# Interface edits in an antibody Fv against SdhE

The antibody covers a mostly helical surface near the C-terminus of SdhE, an FAD assembly factor from Piscirickettsiaceae. Nonpolar side chains lie there among charged ones.

Target sequence: MTKMQDSETQQAWLNRTLFQCKRGNLETELLLVAYAPKLLTASKQQQTLFLKLLNESDQDLFYWLLPNSLAQRPSCSWIPEEYQTLIMDIRDNYLISTR

Starting Fv sequence: VH: EVQLVESGGGLVQPGGSLRLSCAASGFTLSSFSMNWVRQAPGKGLEWVGQILSESLGGTTHYAESVKGRFTISRDDSKNSLYLQMNSLKTEDTAVYYCARLLRSGIVGGDYWGQGTTVTVSS VL: DIVMTQTPLSLSVTPGQPASISCKSSQSLLDLLGTNALNWVLQKPGQSPQRLIYEASKRASGVPDRFSGSGSGTDFTLKISRVEAEDVGVYYCMQSLKGYTFGQGTKLEIK

A model of the two together, with the target as the first chain:
């Protein structure tokens, strides 16, 4: 959906999306909340994919976003293919601020 | 079929300027962080700088050896990456590659162009 | 900038024998998510660089299991359990924590 097809302002969309980022696990929420503003300039396809990701279980999101440093993670086979680039972007967005 | 093709290399005098181009096909350039890497004759690889994906803010970052002299940009309408090199020095002589690299390497592969040669000589 | 130091800079290895390359970084490569941002890259003669190892110890897709990486923080090692003729080239460690930085390279030759 383009900006012109949406009857809502970008601010209203972001506010709803941020609300949907809320989680019981604060670290997962932090990564999602930090990323959501970047989607204002993203394609409708990427916005829809993010909202779809937010509907996944909290346990899956925790594992995908916050890998256990001791756990063996198979090359790409754990994260569903459709989410792999998005998950890496969410992580990279957090990591850019090195401190 | 991702492809990266560099162009614009050549012979230039010290203190001169040169602009390198990298034409991307098979993907949308602004969706990925893009890098310039160089290799001087008989030497190892040296990272020059990057422009982050649009989703990561599109900011540029440079190796200390080129900071203030080189500028990375992209043109989304041409799906092309650029390296503007000013105040060139003889130590800038190298083959310059554009590359699509992921921080982790967990998703997809790395992609490199064939390189374009810059020679800085009197 | 993060400085990456490799040893040795050159190796000559009899086929079938092991090889080991050390890499040290000037600062810890552990990121905020607890992952070591250390990679091993091979540049074969006349070819583009290829990533062998990411996150210090994980093999990239299609990389033979004779290649293994280890280490954490500032000290890392690449091991080849049995060197083959196709392994000839220059090996780089590469940090990916803050931009990128390559080590000096280790040239591997068959004796």
């Amino acid at each position: 959906m383009t900006k012109m097809q949406d009857s809502e302002t970008q601010q209203a969309w972001l506010n709803r999306t941020l609300f949907q980022c809320k989680r019981g696990n604060l670290e997962t929420e932090l990564l999602l909340v930090a990323y959501a503003p970047k989607l204002l300039t993203a394609s409708k396809q990427q916005q829809t994919l993010f909202l779809k990701l937010l509907n996944e279980s909290d346990q899956d999101l925790f594992y995908w976003l916050l890998p256990n440093s001791l756990a063996q993670r198979p090359s790409c086979s754990w994260i569903p293919e459709e989410y792999q680039t998005l998950i890496m972007d969410i992580r990279d967005n957090y990591l850019i601020s090195t401190r | 079929e991702v492809q990266l093709v560099e162009s614009g290399g050549g012979l230039v005098q010290p203190g001169g300027s040169l602009r390198l181009s990298c034409a991307a096909s098979g993907f949308t350039l602004s969706s990925f962080s893009m890098n310039w890497v160089r290799q001087a004759p008989g030497k190892g690889l040296e990272w020059v700088g990057q422009i982050l994906s649009e989703s990561l803010g599109g900011t540029t970052h440079y190796a200390e050896s080129v900071k203030g002299r080189f500028t990375i940009s992209r043109d989304d309408s041409k799906n092309s990456l650029y390296l503007q090199m000013n105040s060139l020095k003889t130590e800038d002589t190298a083959v310059y590659y554009c590359a699509r690299l992921l921080r982790s390497g967990i998703v997809g592969g790395d992609y490199w162009g064939q390189g374009t040669t810059v020679t800085v000589s009197s | 900038d993060i400085v990456m130091t490799q040893t040795p800079l050159s190796l000559s290895v009899t086929p079938g024998q092991p090889a080991s390359i050390s890499c040290k970084s000037s600062q810890s490569l552990l990121d905020l998510l607890g992952t070591n941002a250390l990679n091993w890259v091979l540049q074969k003669p006349g070819q583009s660089p290829q990533r062998l190892i990411y996150e210090a110890s994980k093999r990239a897709s299609g990389v033979p299991d004779r290649f293994s990486g280890s280490g954490s923080g500032t000290d890392f090692t690449l091991k080849i359990s049995r060197v083959e003729a196709e392994d000839v080239g220059v090996y780089y460690c590469m940090q990916s924590l803050k931009g990128y930085t390559f080590g000096q390279g280790t040239k591997l030759e068959i004796k």

Numbering is sequential along each chain. Initially, heavy-chain CDR-H2 rests on target D92, N93 and I96, while CDR-H3 meets target Q84, M88, D92 and L95. Light-chain CDR-L1 covers target L31, R91, Y94, L95 and T98. All structures and outcomes described here are computed rather than measured.

## 1. Light-chain L33W

Light-chain L33W, in CDR-L1, ranks far worse than the starting design, which remains the current lead. The leucine nestles among target L31, R91, Y94 and L95. With tryptophan, the complex cannot be modelled with confidence, suggesting that the ring is too bulky for this site.

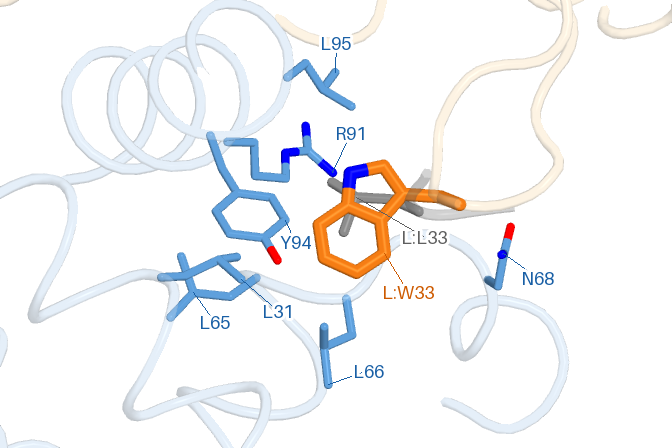
Light-chain L33W near target L31, R91, Y94 and L95, with the old side chain gray, the new one orange and target residues blue. Dashes in these pictures mark polar contacts in a single prediction; the text follows the consensus of the predictions, so the two can differ.

## 2. Light-chain Y54H

The framework edit light-chain Y54H is expected to enhance affinity and joins the current lead. Tyrosine only grazes target S75, and the smaller histidine has no consistent target contact. Elsewhere, heavy-chain F32 comes to rest on target M88, so the benefit may be indirect.

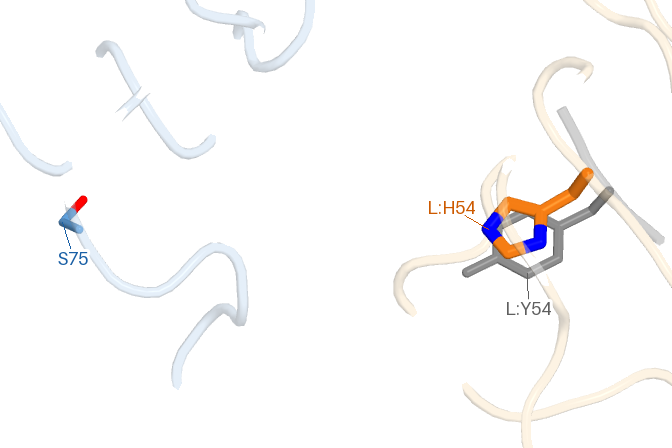
Light-chain Y54H beside target S75.

## 3. Light-chain L32D

Light-chain L32D brings a large predicted loss. This CDR-L1 leucine lies against target T98, whereas the aspartate variant has no reliable placement. The likely cost is trading nonpolar contact for a charge that prefers water.

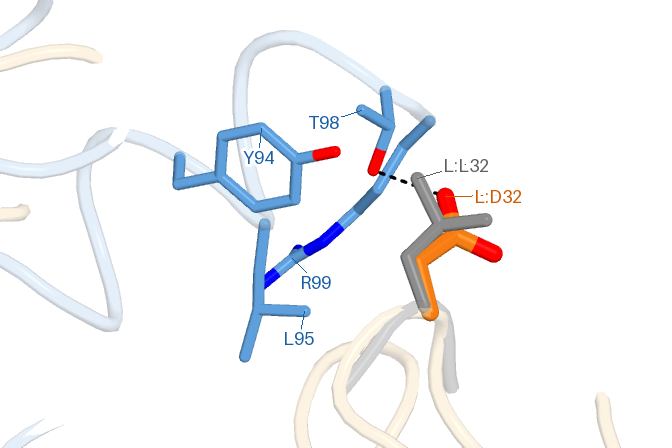
Light-chain L32D with target Y94, L95, T98 and R99.

## 4. Light-chain L97Y

With light-chain L97Y, in CDR-L3, predicted affinity is essentially unchanged, and leucine stays. Both residues lean on target R99. The variant adds a backbone hydrogen bond to that arginine, showing that an extra bond need not improve the ranking.

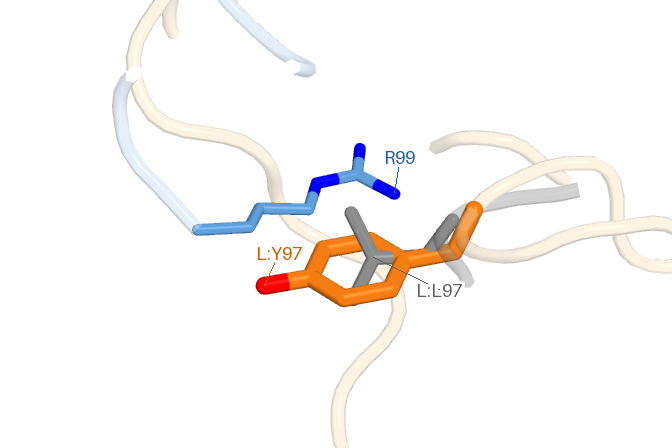
Light-chain L97Y next to target R99.

## 5. Light-chain L33I

Light-chain L33I ranks lower than the current lead. Isoleucine keeps contact with target R91, Y94 and L95 but exchanges target L31 for L66. Since the two side chains are equal in size, branching closer to the backbone probably makes the poorer fit.

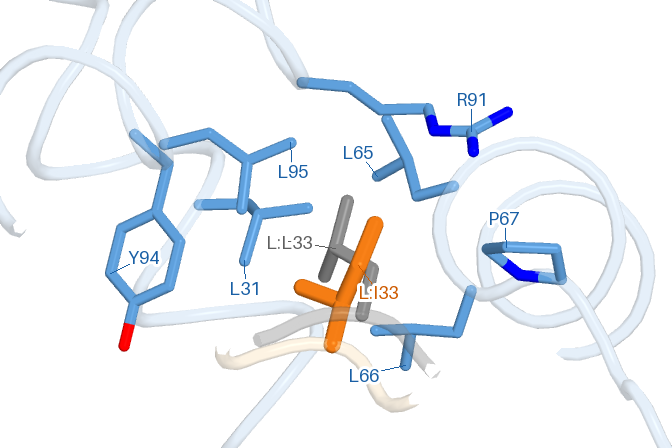
Light-chain L33I among target L31, L66, R91, Y94 and L95.

## 6. Heavy-chain L52W

Predicted affinity decreases sharply with heavy-chain L52W, in CDR-H2. Leucine makes a nonpolar contact with target I96, while the tryptophan variant yields no trustworthy arrangement of the complex. There may be too little room for the larger ring.

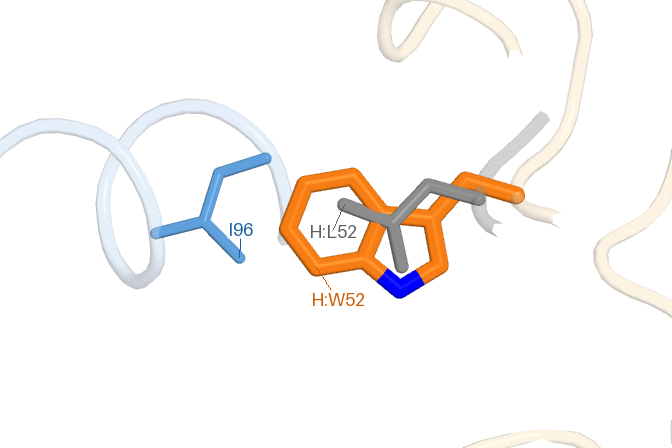
Heavy-chain L52W beside target I96.

## 7. Heavy-chain S55G

Heavy-chain S55G, in CDR-H2, gives a predicted gain and is carried forward. Serine hydrogen-bonds to target D89. Glycine instead forms a backbone hydrogen bond to target Y35, and heavy-chain S53 takes over the bond to target D89. Removing the side chain plausibly lets the loop settle where it can engage both residues.

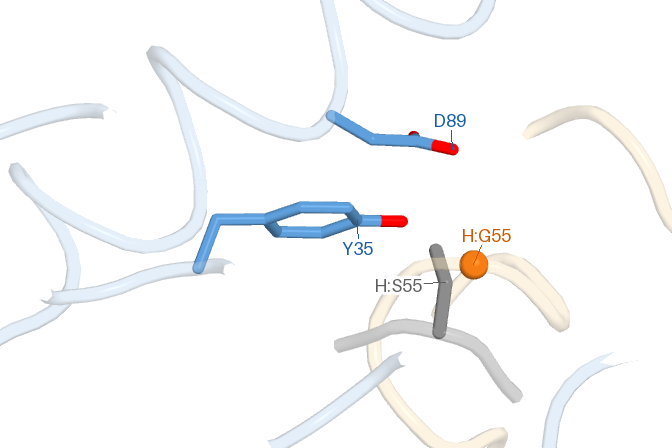
Heavy-chain S55G with target Y35 and D89.

## 8. Heavy-chain S53K

Heavy-chain S53K is expected to reduce affinity. Lysine replaces the serine's hydrogen bond to target D89 with packing and a salt bridge, and CDR-H3 gains contacts. However, heavy-chain G55 loses its bond to target Y35, and heavy-chain L56 leaves target D92. Disturbing CDR-H2 appears to cost more than the charge pair returns.

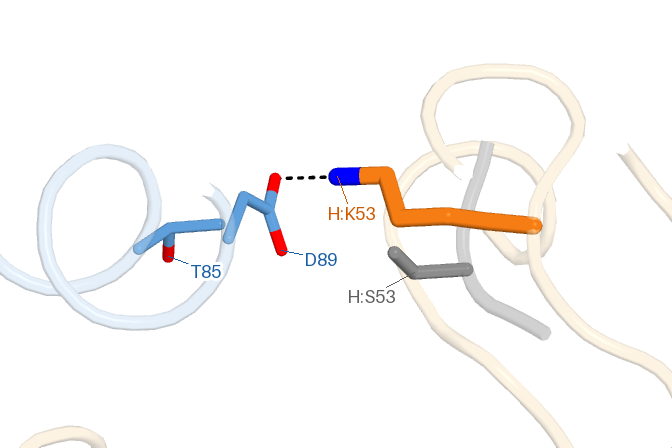
Heavy-chain S53K near target T85 and D89.

## 9. Light-chain L33I

Light-chain L33I, now made in a design carrying heavy-chain G55, ranks far worse. In the current lead, leucine contacts target Y94 and L95, whereas isoleucine meets target P67 and Y94. A new salt bridge from light-chain E55 to target R91 apparently cannot offset the lost packing against target L95.

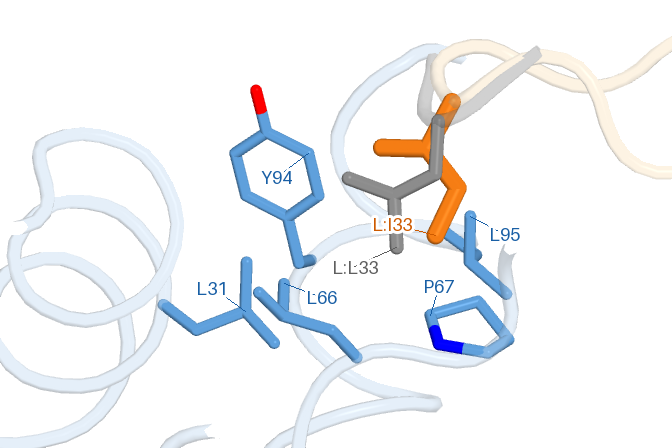
Light-chain L33I with target P67, Y94 and L95.

## 10. Heavy-chain G55A

Predicted affinity decreases with heavy-chain G55A. Alanine touches target D89, but the backbone bond to target Y35 disappears, as does the bond from heavy-chain S53 to target D89. Even a methyl group seems to upset this arrangement, and added CDR-H3 contacts with target Q84 and M88 do not compensate.

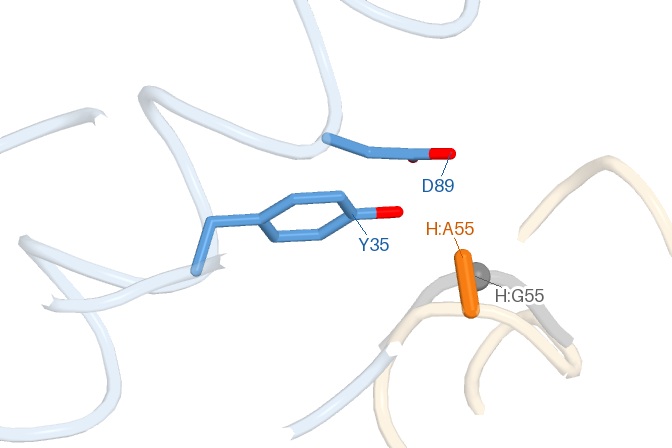
Heavy-chain G55A near target Y35 and D89.

## 11. Light-chain D31G

A large predicted loss follows light-chain D31G. The aspartate sits against target L95, and without it the antibody's placement is uncertain. Glycine removes that side-chain contact and may also loosen CDR-L1.

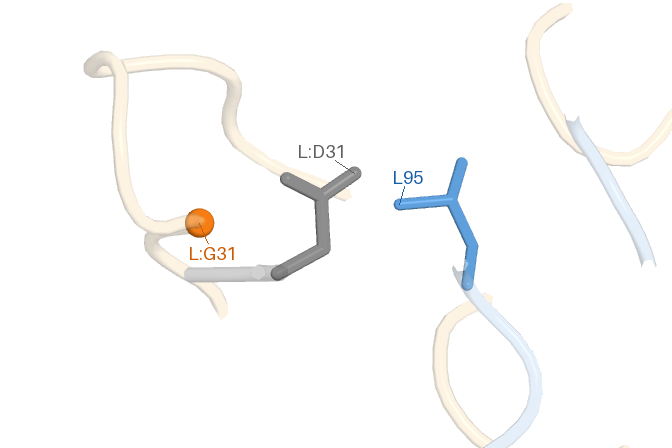
Light-chain D31G beside target L95, with the variant laid onto the earlier design's pose.

## 12. Light-chain K98R

Light-chain K98R, in CDR-L3, ranks about level with the current lead and is not kept. Lysine lies against target R99, which the new arginine only brushes. The charge is conserved, and this contact seems to matter little.

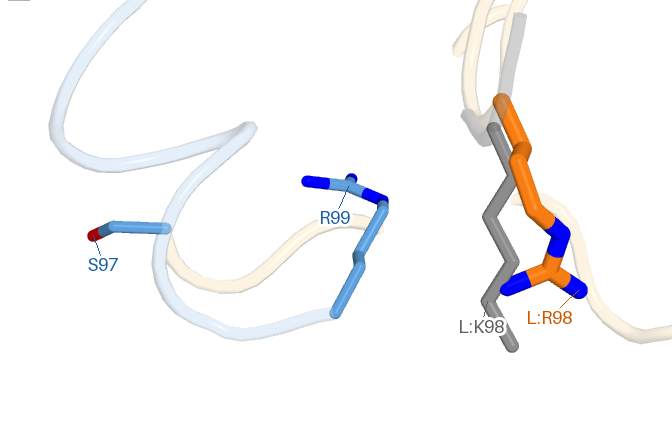
Light-chain K98R with target S97 and R99.

## 13. Light-chain L33M

Light-chain L33M ranks worse. Methionine retains target L95, reaches target L31 and R91, and makes a backbone hydrogen bond to target N68, but gives up the leucine's contact with target Y94. A flexible, unbranched chain may fit less snugly despite its reach.

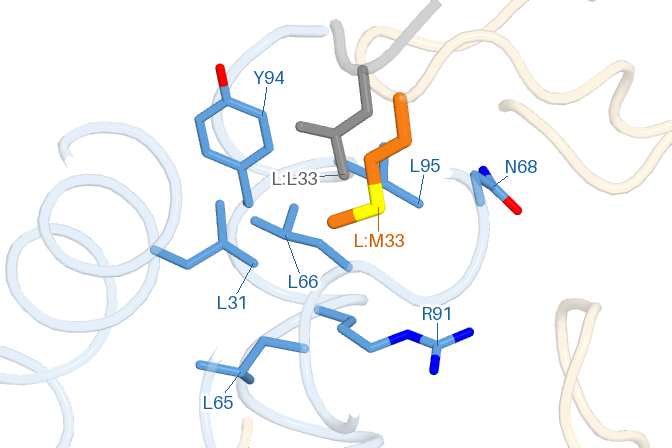
Light-chain L33M among target L31, N68, R91, Y94 and L95.

## 14. Heavy-chain L52W

Heavy-chain L52W, this time alongside heavy-chain G55, is expected to reduce affinity greatly. Leucine scarcely reaches target I96 in the current lead. Tryptophan presses against it, but the antibody shifts on the target, suggesting that the ring fits only by displacing the wider interface.

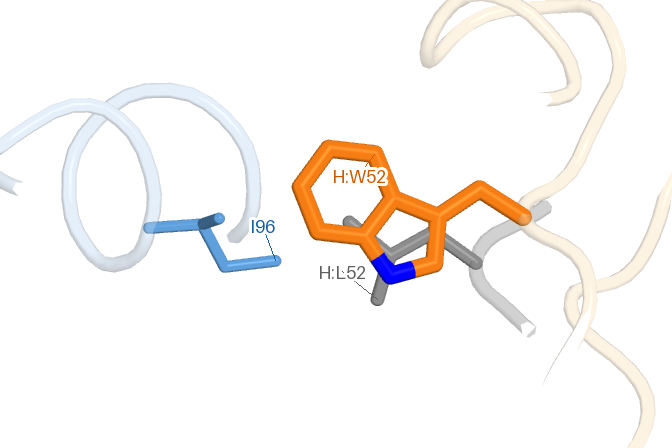
Heavy-chain L52W next to target I96.

## 15. Heavy-chain G55R

Heavy-chain G55R ranks far lower. In place of the glycine's backbone bond, arginine lies against target Y35, hydrogen-bonds to target Y35 and Q46, and forms a salt bridge with target D89. The antibody moves, however. Although light-chain L33 gains contacts, heavy-chain S53 and L56 lose target D89, and heavy-chain F32 loses target M88. As with serine and alanine, a side chain here seems to obstruct the loop's preferred arrangement.

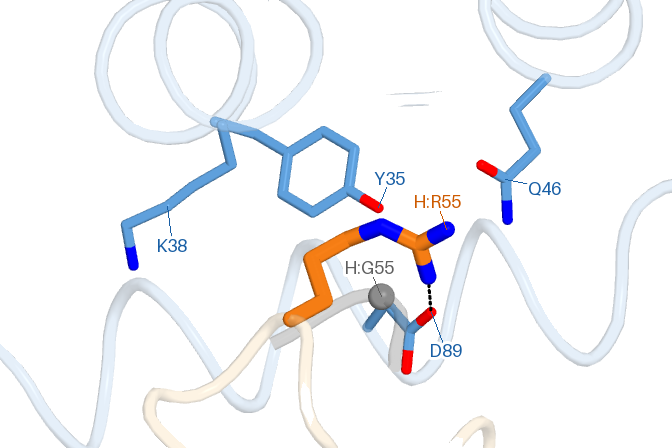
Heavy-chain G55R with target Y35, K38, Q46 and D89.

## 16. Light-chain L33V

Light-chain L33V produces a large predicted loss. Valine only skims target Y94 and L95, where leucine makes close contact. It is probably too short, and together with tryptophan, isoleucine and methionine it points to a site that selects for leucine's particular shape.

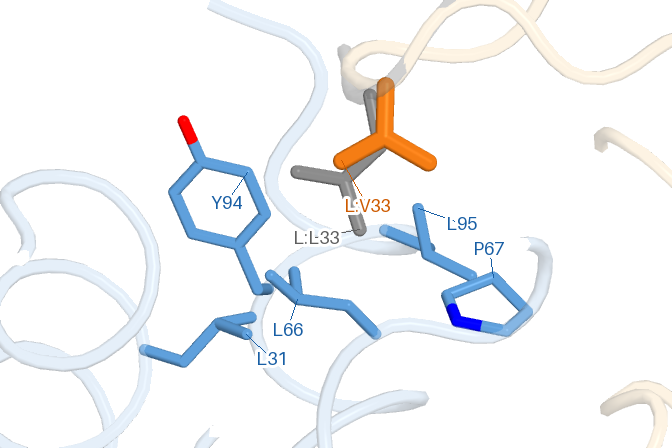
Light-chain L33V near target P67, Y94 and L95.

## 17. Heavy-chain S104W

Predicted affinity increases with heavy-chain S104W, in CDR-H3, and this variant becomes the current lead. Serine hardly reaches target R91. Tryptophan spreads across target P67, M88, R91 and L95 and hydrogen-bonds to target D92. Heavy-chain I106 also gains target Q84 and M88, and light-chain L33 regains target L31, while heavy-chain R103 stops packing against target D92. The indole likely fills unused space, offering both a broad nonpolar face and a hydrogen-bond donor.

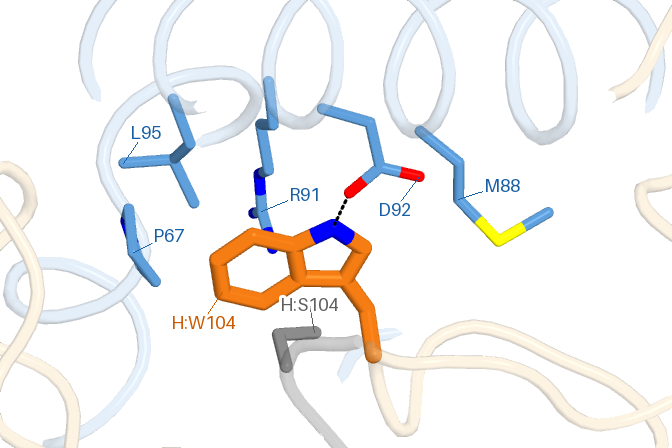
Heavy-chain S104W among target P67, M88, R91, D92 and L95.

## Final design and target preferences

The best-ranked design combines light-chain Y54H with heavy-chain S55G and S104W. It ranks far better than the start, and its interface is predicted with confidence.

Final sequence: VH: EVQLVESGGGLVQPGGSLRLSCAASGFTLSSFSMNWVRQAPGKGLEWVGQILSEGLGGTTHYAESVKGRFTISRDDSKNSLYLQMNSLKTEDTAVYYCARLLRWGIVGGDYWGQGTTVTVSS VL: DIVMTQTPLSLSVTPGQPASISCKSSQSLLDLLGTNALNWVLQKPGQSPQRLIHEASKRASGVPDRFSGSGSGTDFTLKISRVEAEDVGVYYCMQSLKGYTFGQGTKLEIK

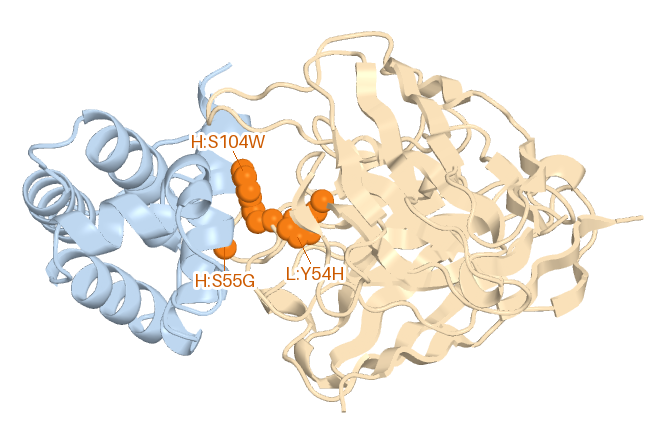
The final complex, with the target pale blue, the antibody pale orange and side chains that differ from the start as orange spheres.

The predictions favor closely fitted nonpolar contact along the target helix from Q84 to L95. Heavy-chain position 104 suits a large aromatic side chain that can also bond to target D92, while heavy-chain L102, I106 and V107 gather around target M88. On the light chain, they favor leucine at 33 over every alternative tried, retention of D31 and L32, and histidine over tyrosine at 54.

Near target Y35 and D89, the preferred arrangement is glycine at heavy-chain 55 and a small hydrogen-bonding serine at heavy-chain 53, with heavy-chain L56 lying along the helix. The predictions argue against tryptophan at heavy-chain 52, aspartate at light-chain 32, glycine at light-chain 31, and long basic side chains that reach target D89 at the expense of neighboring contacts.